# Side-chain swaps in a nanobody against TuaG

The target was the teichuronic acid biosynthesis glycosyltransferase TuaG from Chitinophagaceae.

Target sequence: MIQPLISIITPAYNVEKYIGKTIESVLNQSYVNWEMIIIDDHSKDGTWKIASEYASNDERIKVIRTVENGGAGVARNTGIKQASGDYIAFLDSDDLWAPTKLEVQITRMLAIGALFSFTAYHVITADDKHVKTIHVPSKVSYTDLLSGCDVGCLTAVYNAKELGKLFFLDHLRNPDSTVPPEILRKWGKEDYVLWLQIAKKNNNTDLFIGIDEPLAYYRKHGGGISSNKTKAAKYQWMVYRNVERLNLLKSSIYFINYTINGLVKHYWH

Starting nanobody, numbered sequentially along its chain: QLQLVESGGGLVQAGGSMRLSCAASRNIILFLMGWHRQAPGKQRELVAKIGNIITNYADSVKGRFTISRDNTKNTVYLQMNSLKVEDTAVYYCAAIGALPFRTYWGQGTQVTVSS

Computed backbone of the complex, before any changes:
Amino acid sequence: MIQPLISIITPAYNVEKYIGKTIESVLNQSYVNWEMIIIDDHSKDGTWKIASEYASNDERIKVIRTVENGGAGVARNTGIKQASGDYIAFLDSDDLWAPTKLEVQITRMLAIGALFSFTAYHVITADDKHVKTIHVPSKVSYTDLLSGCDVGCLTAVYNAKELGKLFFLDHLRNPDSTVPPEILRKWGKEDYVLWLQIAKKNNNTDLFIGIDEPLAYYRKHGGGISSNKTKAAKYQWMVYRNVERLNLLKSSIYFINYTINGLVKHYWH
Amino acid sequence: QLQLVESGGGLVQAGGSMRLSCAASRNIILFLMGWHRQAPGKQRELVAKIGNIITNYADSVKGRFTISRDNTKNTVYLQMNSLKVEDTAVYYCAAIGALPFRTYWGQGTQVTVSS
């Protein structure tokens, strides 16, 4: 079976406790034609040393060190620039993949010519204990994303051969947005914006597929349900108005839908 | 949590065939399944592994051995053809999952190939 190259983009910052397990979950993939590009975002702990030791033992693993801490978006963009794969996948340095994740996703994408896929995933504690499972629909549209359909970054794969290399909106790459750079550093919407960009480029939702199998493990590091809901709402509104440039009526409709869908997920899971 | 039980081993003549089975105690769909073997005085080595459909084989068994899985029966198989004396070993079923992140091993089954 011919296996296209997959580039795995892994930003890392002060994750010496977890990065070994994350790398091992990639080494244990049944799909073997990958490269893992680890971007050490100027870590102060043993992250660089651990990642470099793995790279010395497997030529598919590459480690890049930034000159200063630029945040996950800038780190991911640095990795994307180095990517050689026909497909690009994302894995944060404290998360895990199931051993069949890449095989399942790539086989499905090749079978139908999909441009984008994402999966269900488990949420786990720092101690690897299961918290909940996030389920996904079988496909996603631009309007679904605007209305609050979640795509876990750790589950996403896109066909870069067809779409070209696509980069996250960050404080260094803001050509068409009015979002202030200080917000871009911290808002946490860079992946969501990229999914919107991909979905907007293609009207055929049959090529944007969800796989409702929990093929990844998202590690939660605490955090409350918290007082930051006002910030989350502000950032979501900025995506509609400043990034997507939707008019006031559309922005209000999608914001209402986003809010309702968020409440349903929160209270019924 | 995951228990693996091998069966099907025994004595066979060189050139013969044998099929090993590995029964899992629960659903294995998210696991990377495999067979390893350990000959006397040697280290345990990978023989074959299988993801969903992608298979991988040690060079010494390519073309002679076939790994397969039946997820509805939670079972993995190793079909061994054209057996050689050097295939003599204890064969272990293995499963690798992500949570907990570890390798699960069966107890092993002896395969002896006589000339």
């Amino acid at each position: 079976m011919i296996q296209p190259l997959i580039s795995i983009i892994t930003p890392a910052y002060n994750v010496e406790k977890y990065i070994g397990k994350t790398i091992e979950s990639v080494l244990n993939q049944s799909y073997v034609n990958w490269e893992m590009i680890i971007i050490d975002d100027h870590s102060k702990d043993g992250t660089w040393k651990i990642a470099s030791e793995y790279a010395s033992n497997d030529e598919r693993i590459k480690v890049i060190r930034t000159v200063e801490n630029g945040g996950a978006g800038v780190a991911r963009n640095t990795g994307i620039k180095q990517a050689s794969g026909d497909y690009i996948a994302f894995l944060d340095s404290d998360d895990l993949w199931a051993p069949t994740k890449l095989e399942v996703q790539i086989t499905r994408m090749l079978a139908i010519g999909a441009l984008f896929s994402f999966t269900a995933y488990h949420v786990i504690t720092a101690d690897d204990k299961h918290v909940k499972t996030i389920h996904v629909p079988s496909k996603v549209s631009y309007t679904d994303l605007l209305s609050g359909c979640d795509v876990g970054c750790l589950t996403a794969v896109y066909n870069a051969k067809e779409l070209g290399k696509l980069f996250f909106l960050d404080h260094l790459r803001n050509p068409d947005s009015t979002v202030p750079p200080e917000i871009l550093r911290k808002w946490g919407k860079e992946d969501y914006v990229l999914w919107l960009q991909i979905a907007k480029k293609n009207n055929n939702t049959d090529l944007f597929i969800g796989i409702d199998e929990p093929l990844a493990y998202y590690r939660k590091h605490g955090g409350g349900i918290s007082s930051n809901k006002t910030k989350a709402a502000k950032y979501q509104w900025m995506v509609y108005r400043n990034v997507e440039r939707l008019n006031l009526l559309k922005s209000s409709i999608y914001f209402i839908n986003y809010t309702i869908n968020g409440l349903v997920k929160h209270y019924w899971h | 949590q995951l228990q693996l039980v091998e069966s099907g081993g025994g004595l066979v003549q060189a050139g013969g065939s044998m099929r090993l089975s590995c029964a899992a105690s629960r659903n294995i769909i998210l696991f990377l399944m495999g067979w390893h073997r350990q000959a006397p005085g040697k280290q345990r080595e990978l023989v074959a592994k299988i993801g969903n459909i992608i298979t991988n084989y040690a060079d010494s068994v390519k073309g002679r051995f076939t790994i397969s899985r039946d997820n509805t029966k939670n079972t993995v198989y190793l079909q061994m053809n054209s057996l050689k004396v050097e295939d003599t070993a204890v064969y272990y079923c293995a499963a690798i999952g992500a949570l907990p992140f570890r390798t699960y091993w069966g107890q092993g089954t002896q395969v002896t190939v006589s000339s």

All structures and binding effects described here were predicted by computer, and none was measured.

## 1. L99P

Binder L99, in CDR3, rested against target I124, D128 and Y217. Swapping it for proline was predicted to strengthen binding, and this mutant became the parent sequence.

The proline lay against target L96 and Y217. Binder F101 also reached target L96, and binder N56 gained a hydrogen bond to the backbone of target S30, although several other CDR3 contacts disappeared. Proline restricts the backbone, so it may have favored a loop shape that suited this version of the interface.

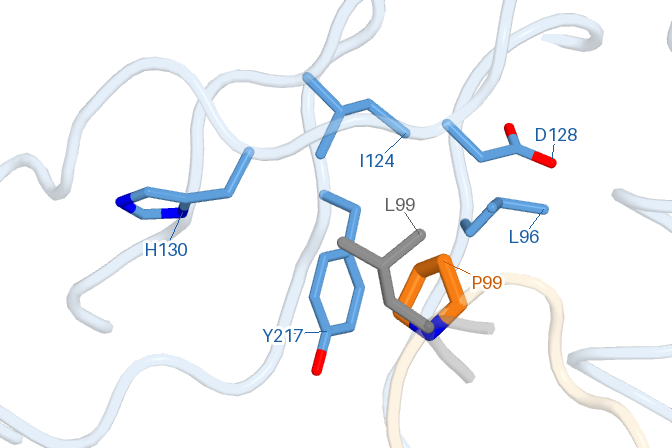
L99P beside target L96, I124, D128 and Y217, with the old side chain in gray, the new one in orange and target residues in blue. Throughout, dashed lines are the polar contacts of just the one model drawn; the text counts only contacts that most of the models share.

## 2. A98M

Binder A98, in CDR3, only grazed target Y217. Methionine in its place left predicted binding about the same, and the parent sequence was kept.

The longer side chain still just brushed target Y217, while binder I96 regained contact with target N28. The added hydrophobic surface apparently found no pocket to fill.

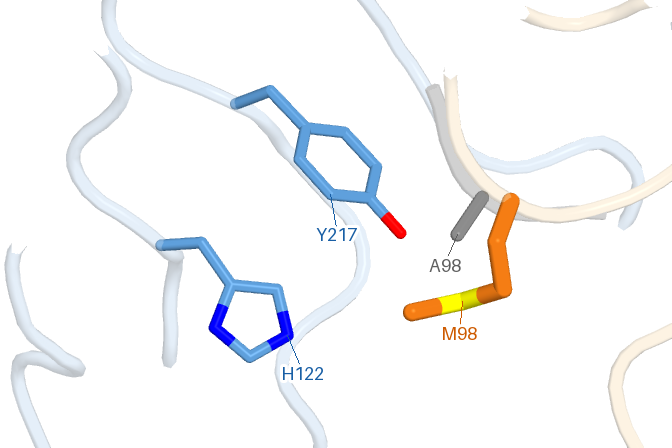
A98M with target H122 and Y217.

## 3. L32G

This swap removed the side chain of binder L32, a CDR1 residue that sat against target S30 and P99. The result was a large predicted loss, and the swap was dropped.

The mutant could not be placed reliably on the target, so its contacts were unknown. Glycine may have both emptied a packing site and loosened the end of CDR1.

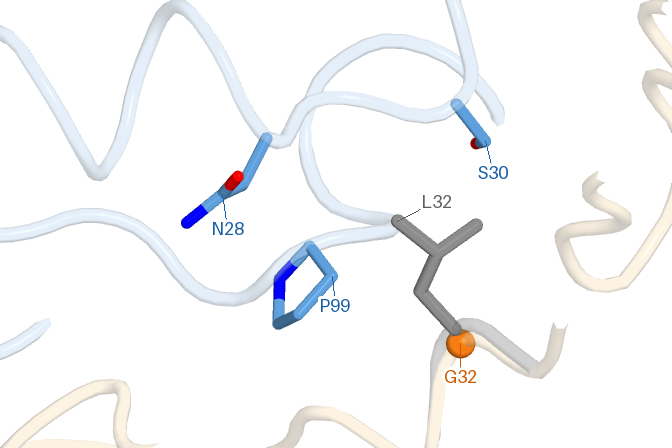
L32G laid onto the pose of the parent sequence, near target N28, S30 and P99.

## 4. G51S

Serine replaced binder G51, a CDR2 residue in faint contact with target S30, T100 and E103. The predicted effect was strongly negative, so glycine stayed.

No dependable bound arrangement emerged. Since serine is small, the position may have had almost no spare room, or it may have needed backbone angles that only glycine adopts easily.

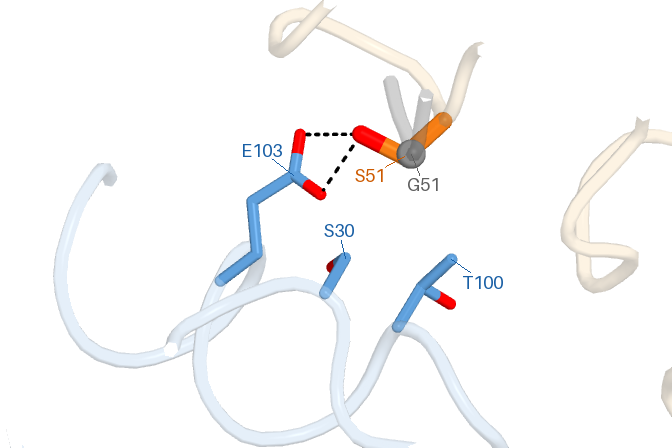
G51S with target S30, T100 and E103.

## 5. I54G

Binder I54, in CDR2, touched target M1, Y31 and E103, and its backbone formed a hydrogen bond with that glutamate. The glycine mutant was far inferior by the score and was set aside.

Its position on the target was uncertain. Glycine can make the same backbone bond in principle, but its flexibility may have left this stretch of CDR2 less well ordered for doing so.

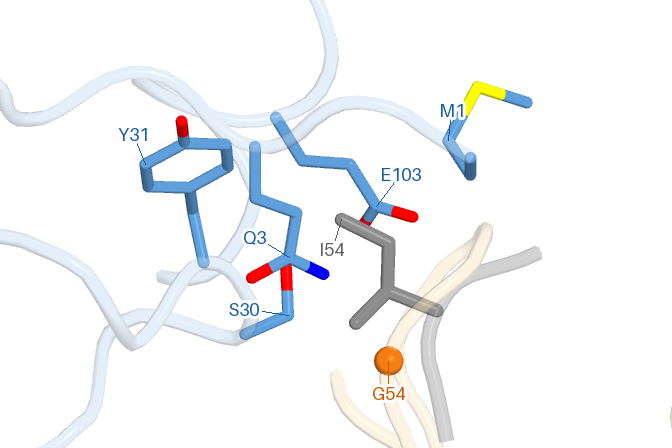
I54G among target M1, Q3, S30, Y31 and E103.

## 6. G51H

Histidine was placed at binder G51, where glycine had skimmed target S30, T100 and E103. This was predicted to weaken binding greatly, and the parent sequence was unchanged.

There was no trustworthy complex to inspect. A rigid imidazole ring could plausibly have crowded the nearby target surface or distorted CDR2.

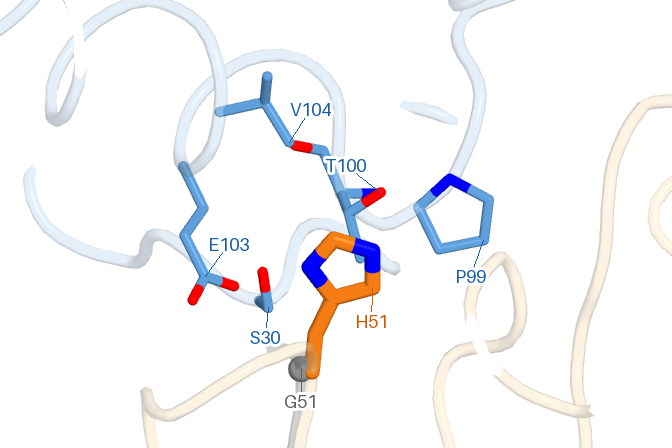
G51H superimposed on the pose of the parent sequence, with target S30, P99, T100, E103 and V104.

## 7. P99I

Binder P99, which lay against target L96 and Y217, was changed to isoleucine. The predicted effect was negative, and proline was retained.

Isoleucine kept both partners and added target D128. However, the surrounding contacts largely reverted to those of the starting design: binder N56 lost its hydrogen bond to target S30, and binder F101 left target L96. At this stage, loop shape seemed to matter more than the reach of this side chain.

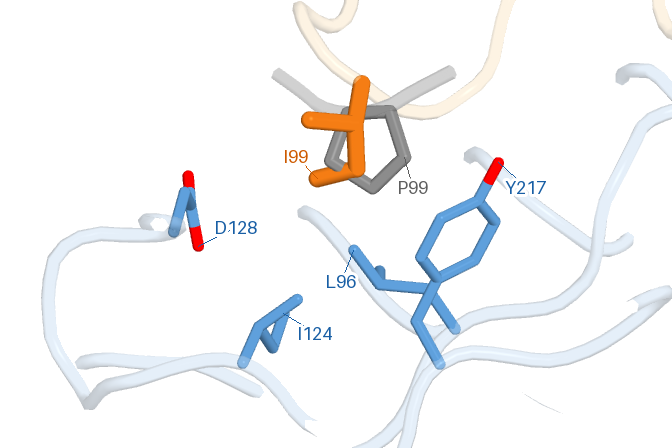
P99I with target L96, I124, D128 and Y217.

## 8. G51R

This mutant put arginine at binder G51, which had only light contact with target S30, T100 and E103. It gave a large predicted loss and was not carried forward.

Again, no binding mode could be assigned with confidence. Arginine might in principle have paired with target E103, but small, aromatic and positively charged replacements had all fared badly. That pointed to a need for glycine itself.

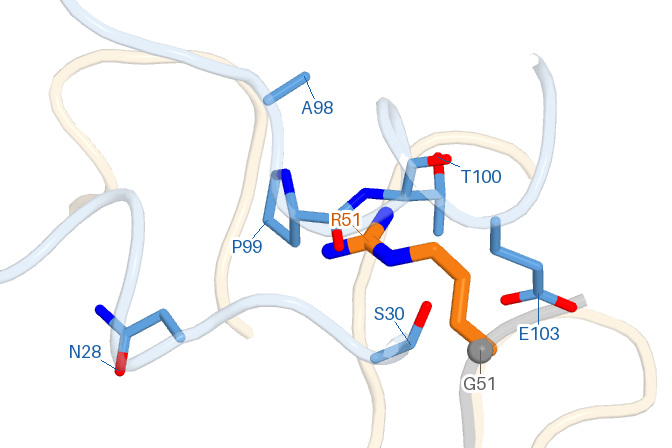
G51R overlaid on the pose of the parent sequence, near target S30, P99, T100 and E103.

## 9. F101Y

Binder F101, in CDR3, leaned on target S25, L96 and Y217. Adding a hydroxyl to make tyrosine was predicted to weaken binding, so phenylalanine remained.

Tyrosine still touched target S25 and L96 and formed a hydrogen bond to the backbone of target W97. Its contact with target Y217 was gone, as was the bond from binder N56 to target S30. The new bond may not have repaid the cost of stripping water from the hydroxyl and accommodating it.

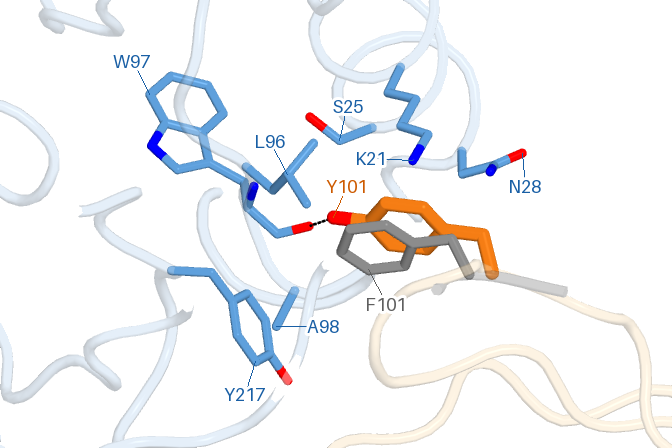
F101Y beside target S25, L96, W97 and Y217.

## 10. F101G

Glycine replaced binder F101, removing the ring that met target S25, L96 and Y217. The predicted effect was roughly neutral, and the parent sequence stood.

The glycine made no lasting target contact, but binder I96 reached target N28, and binder A98 settled against target A98 and Y217. These neighbors may have compensated, or the ring may have contributed less than its contacts suggested.

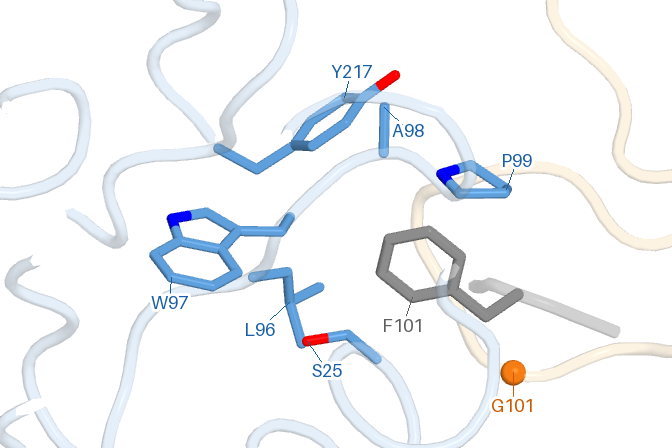
F101G with target S25, L96, A98 and Y217.

## 11. N52Y

Binder N52, in CDR2, touched target E103 and held it through a backbone hydrogen bond. Swapping it for tyrosine produced a large predicted gain, and the mutant became the parent sequence.

Tyrosine preserved both interactions, extended along the target helix to V104 and T107, and formed a hydrogen bond with target R108. In CDR1, the backbones of binder I29 and L30 gained hydrogen bonds to target T100, and I29 met target E213. Binder L32 and N56 lost their hold on target S30.

Tyrosine probably suited the helix because its ring could cover nonpolar surface while its polar tip remained available for hydrogen bonding. The changes elsewhere suggested that the nanobody had also shifted its seating.

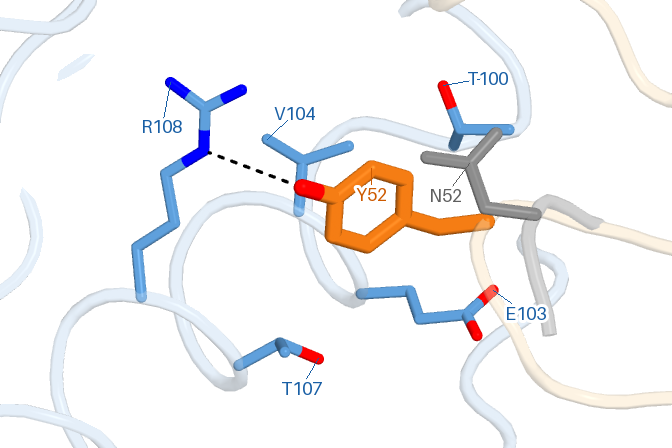
N52Y with target T100, E103, V104, T107 and R108.

## 12. I54N

Asparagine replaced binder I54, which now contacted target Y31 and E103 and retained its backbone bond to the latter. The mutant was about level with the parent sequence by the score and was not adopted.

Asparagine gave up target Y31 but kept the backbone bond and added another hydrogen bond to target E103. A polar interaction appeared to offset a hydrophobic one. Alongside I54G, this suggested that having a side chain here mattered more than its being nonpolar.

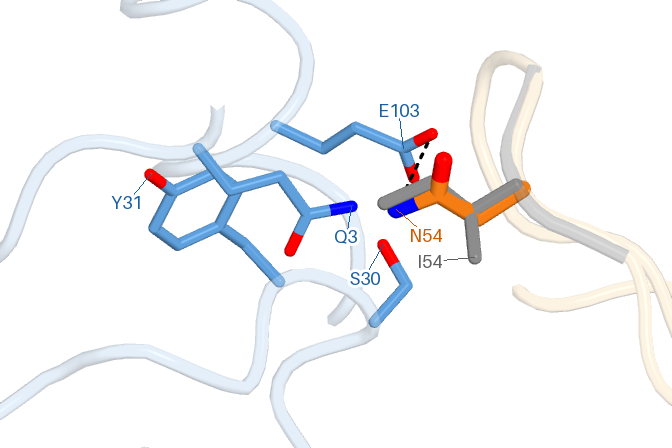
I54N near target Q3, S30, Y31 and E103.

## 13. L32F

Binder L32 by now only brushed target S30, P99 and T100. Enlarging it to phenylalanine brought no clear predicted change, so leucine stayed.

The ring made closer contact with target S30 and P99, and binder F101 reached target S25. The position evidently tolerated more bulk, though the contacts did not explain why the added packing brought no benefit.

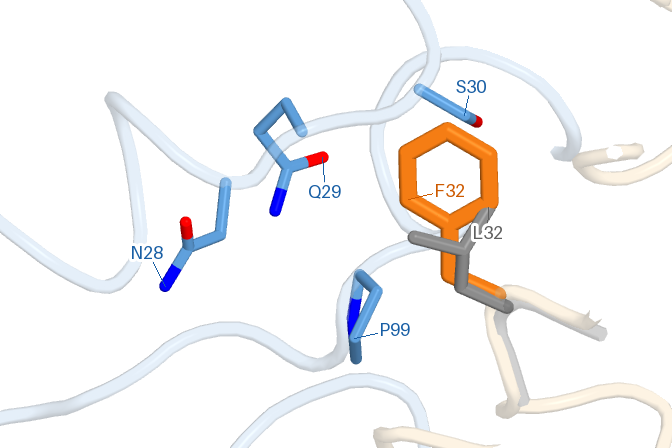
L32F with target N28, Q29, S30 and P99.

## 14. L30S

Binder L30, in CDR1, nestled against target A98, P214 and L215, with a backbone hydrogen bond to target T100. The serine mutant was superior by the score and became the parent sequence.

Serine kept the backbone bond, lost the leucine's packing and gained nothing new, so the contacts alone did not account for the result. A small polar residue may have sat more comfortably here, allowing the backbone to meet the target with less strain.

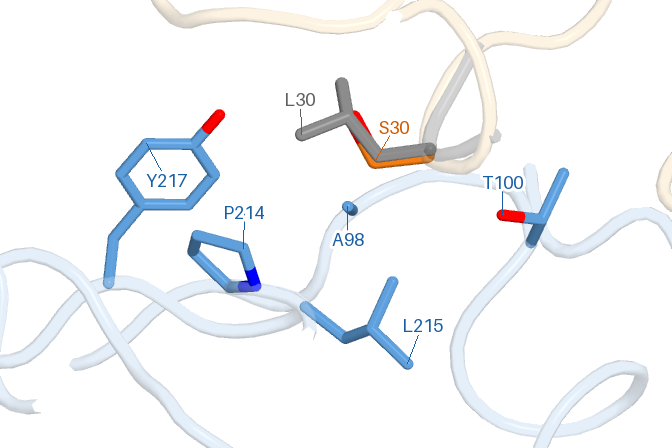
L30S beside target A98, T100, P214 and L215.

## 15. G97R

Arginine was introduced at binder G97, whose backbone in CDR3 formed a hydrogen bond with target Y217. Predicted binding hardly moved, and glycine was kept.

The bond disappeared, and arginine only skimmed target P99 and Y217. Binder P99 left its former partners for target E24, while binder P100 met target K21 and D128. CDR3 seemed able to exchange one set of contacts for another of similar value.

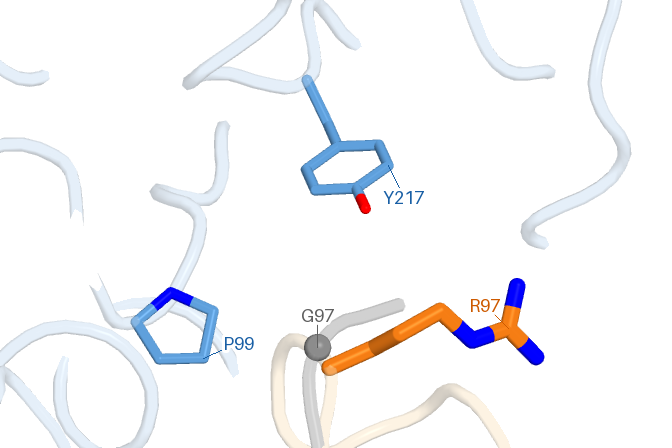
G97R with target P99 and Y217.

## 16. P99L

This swap restored leucine at binder P99, which now touched target L96, D128 and Y217. There was neither a clear predicted gain nor a clear loss, and proline remained in the parent sequence.

Leucine kept those partners and added target I124. Binder A98 gained contact with target Y217, and binder F101 traded target L96 for N28. Binder G97 lost its hydrogen bond, and binder I54 parted from target Y31. Proline's earlier advantage thus appeared to depend on context, perhaps fading once CDR1 and CDR2 were better anchored.

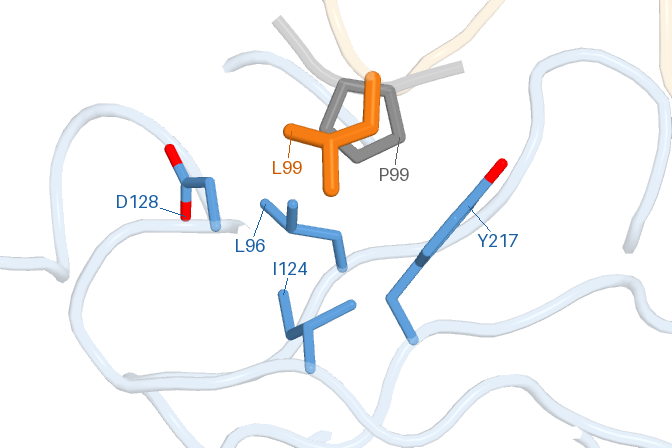
P99L with target L96, I124, D128 and Y217.

## The resulting design

The best design overall carried L30S/N52Y/L99P and was far superior to the starting nanobody by the score. Its interface was predicted with confidence.

Final sequence: QLQLVESGGGLVQAGGSMRLSCAASRNIISFLMGWHRQAPGKQRELVAKIGYIITNYADSVKGRFTISRDNTKNTVYLQMNSLKVEDTAVYYCAAIGAPPFRTYWGQGTQVTVSS

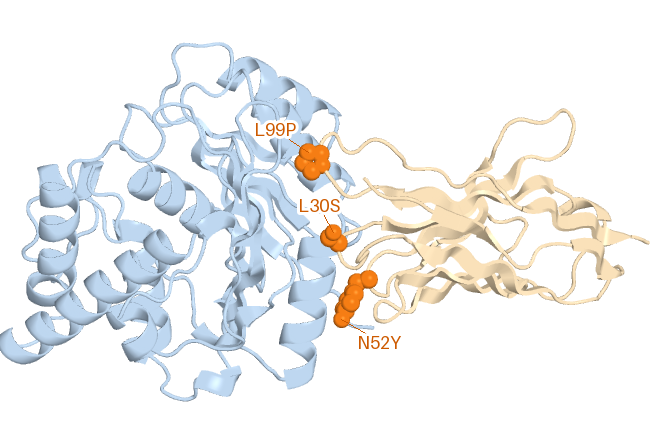
The final complex, with the target in pale blue, the binder in pale orange and the L30S/N52Y/L99P side chains as orange spheres.

## What the target wanted from a binder

The predictions favored a CDR2 anchored on the target helix around E103, which formed hydrogen bonds with the backbones of binder Y52, I53 and I54. Tyrosine at binder position 52 gave the largest predicted gain, covering target V104 and T107 and reaching R108. Binder position 51 appeared to need glycine, while position 54 accepted isoleucine or asparagine.

In CDR1, the favored design bonded to target T100 through the backbones of binder positions 29 and 30. Serine was preferred to leucine at 30, and either leucine or phenylalanine served at 32. CDR3 covered target L96, D128 and Y217 and was more forgiving, with proline at binder position 99 matching or beating the alternatives tried.

The predictions argued most strongly against adding a side chain at binder position 51 or reducing position 32 or 54 to glycine. They also disfavored tyrosine at binder position 101, despite the hydrogen bond it formed.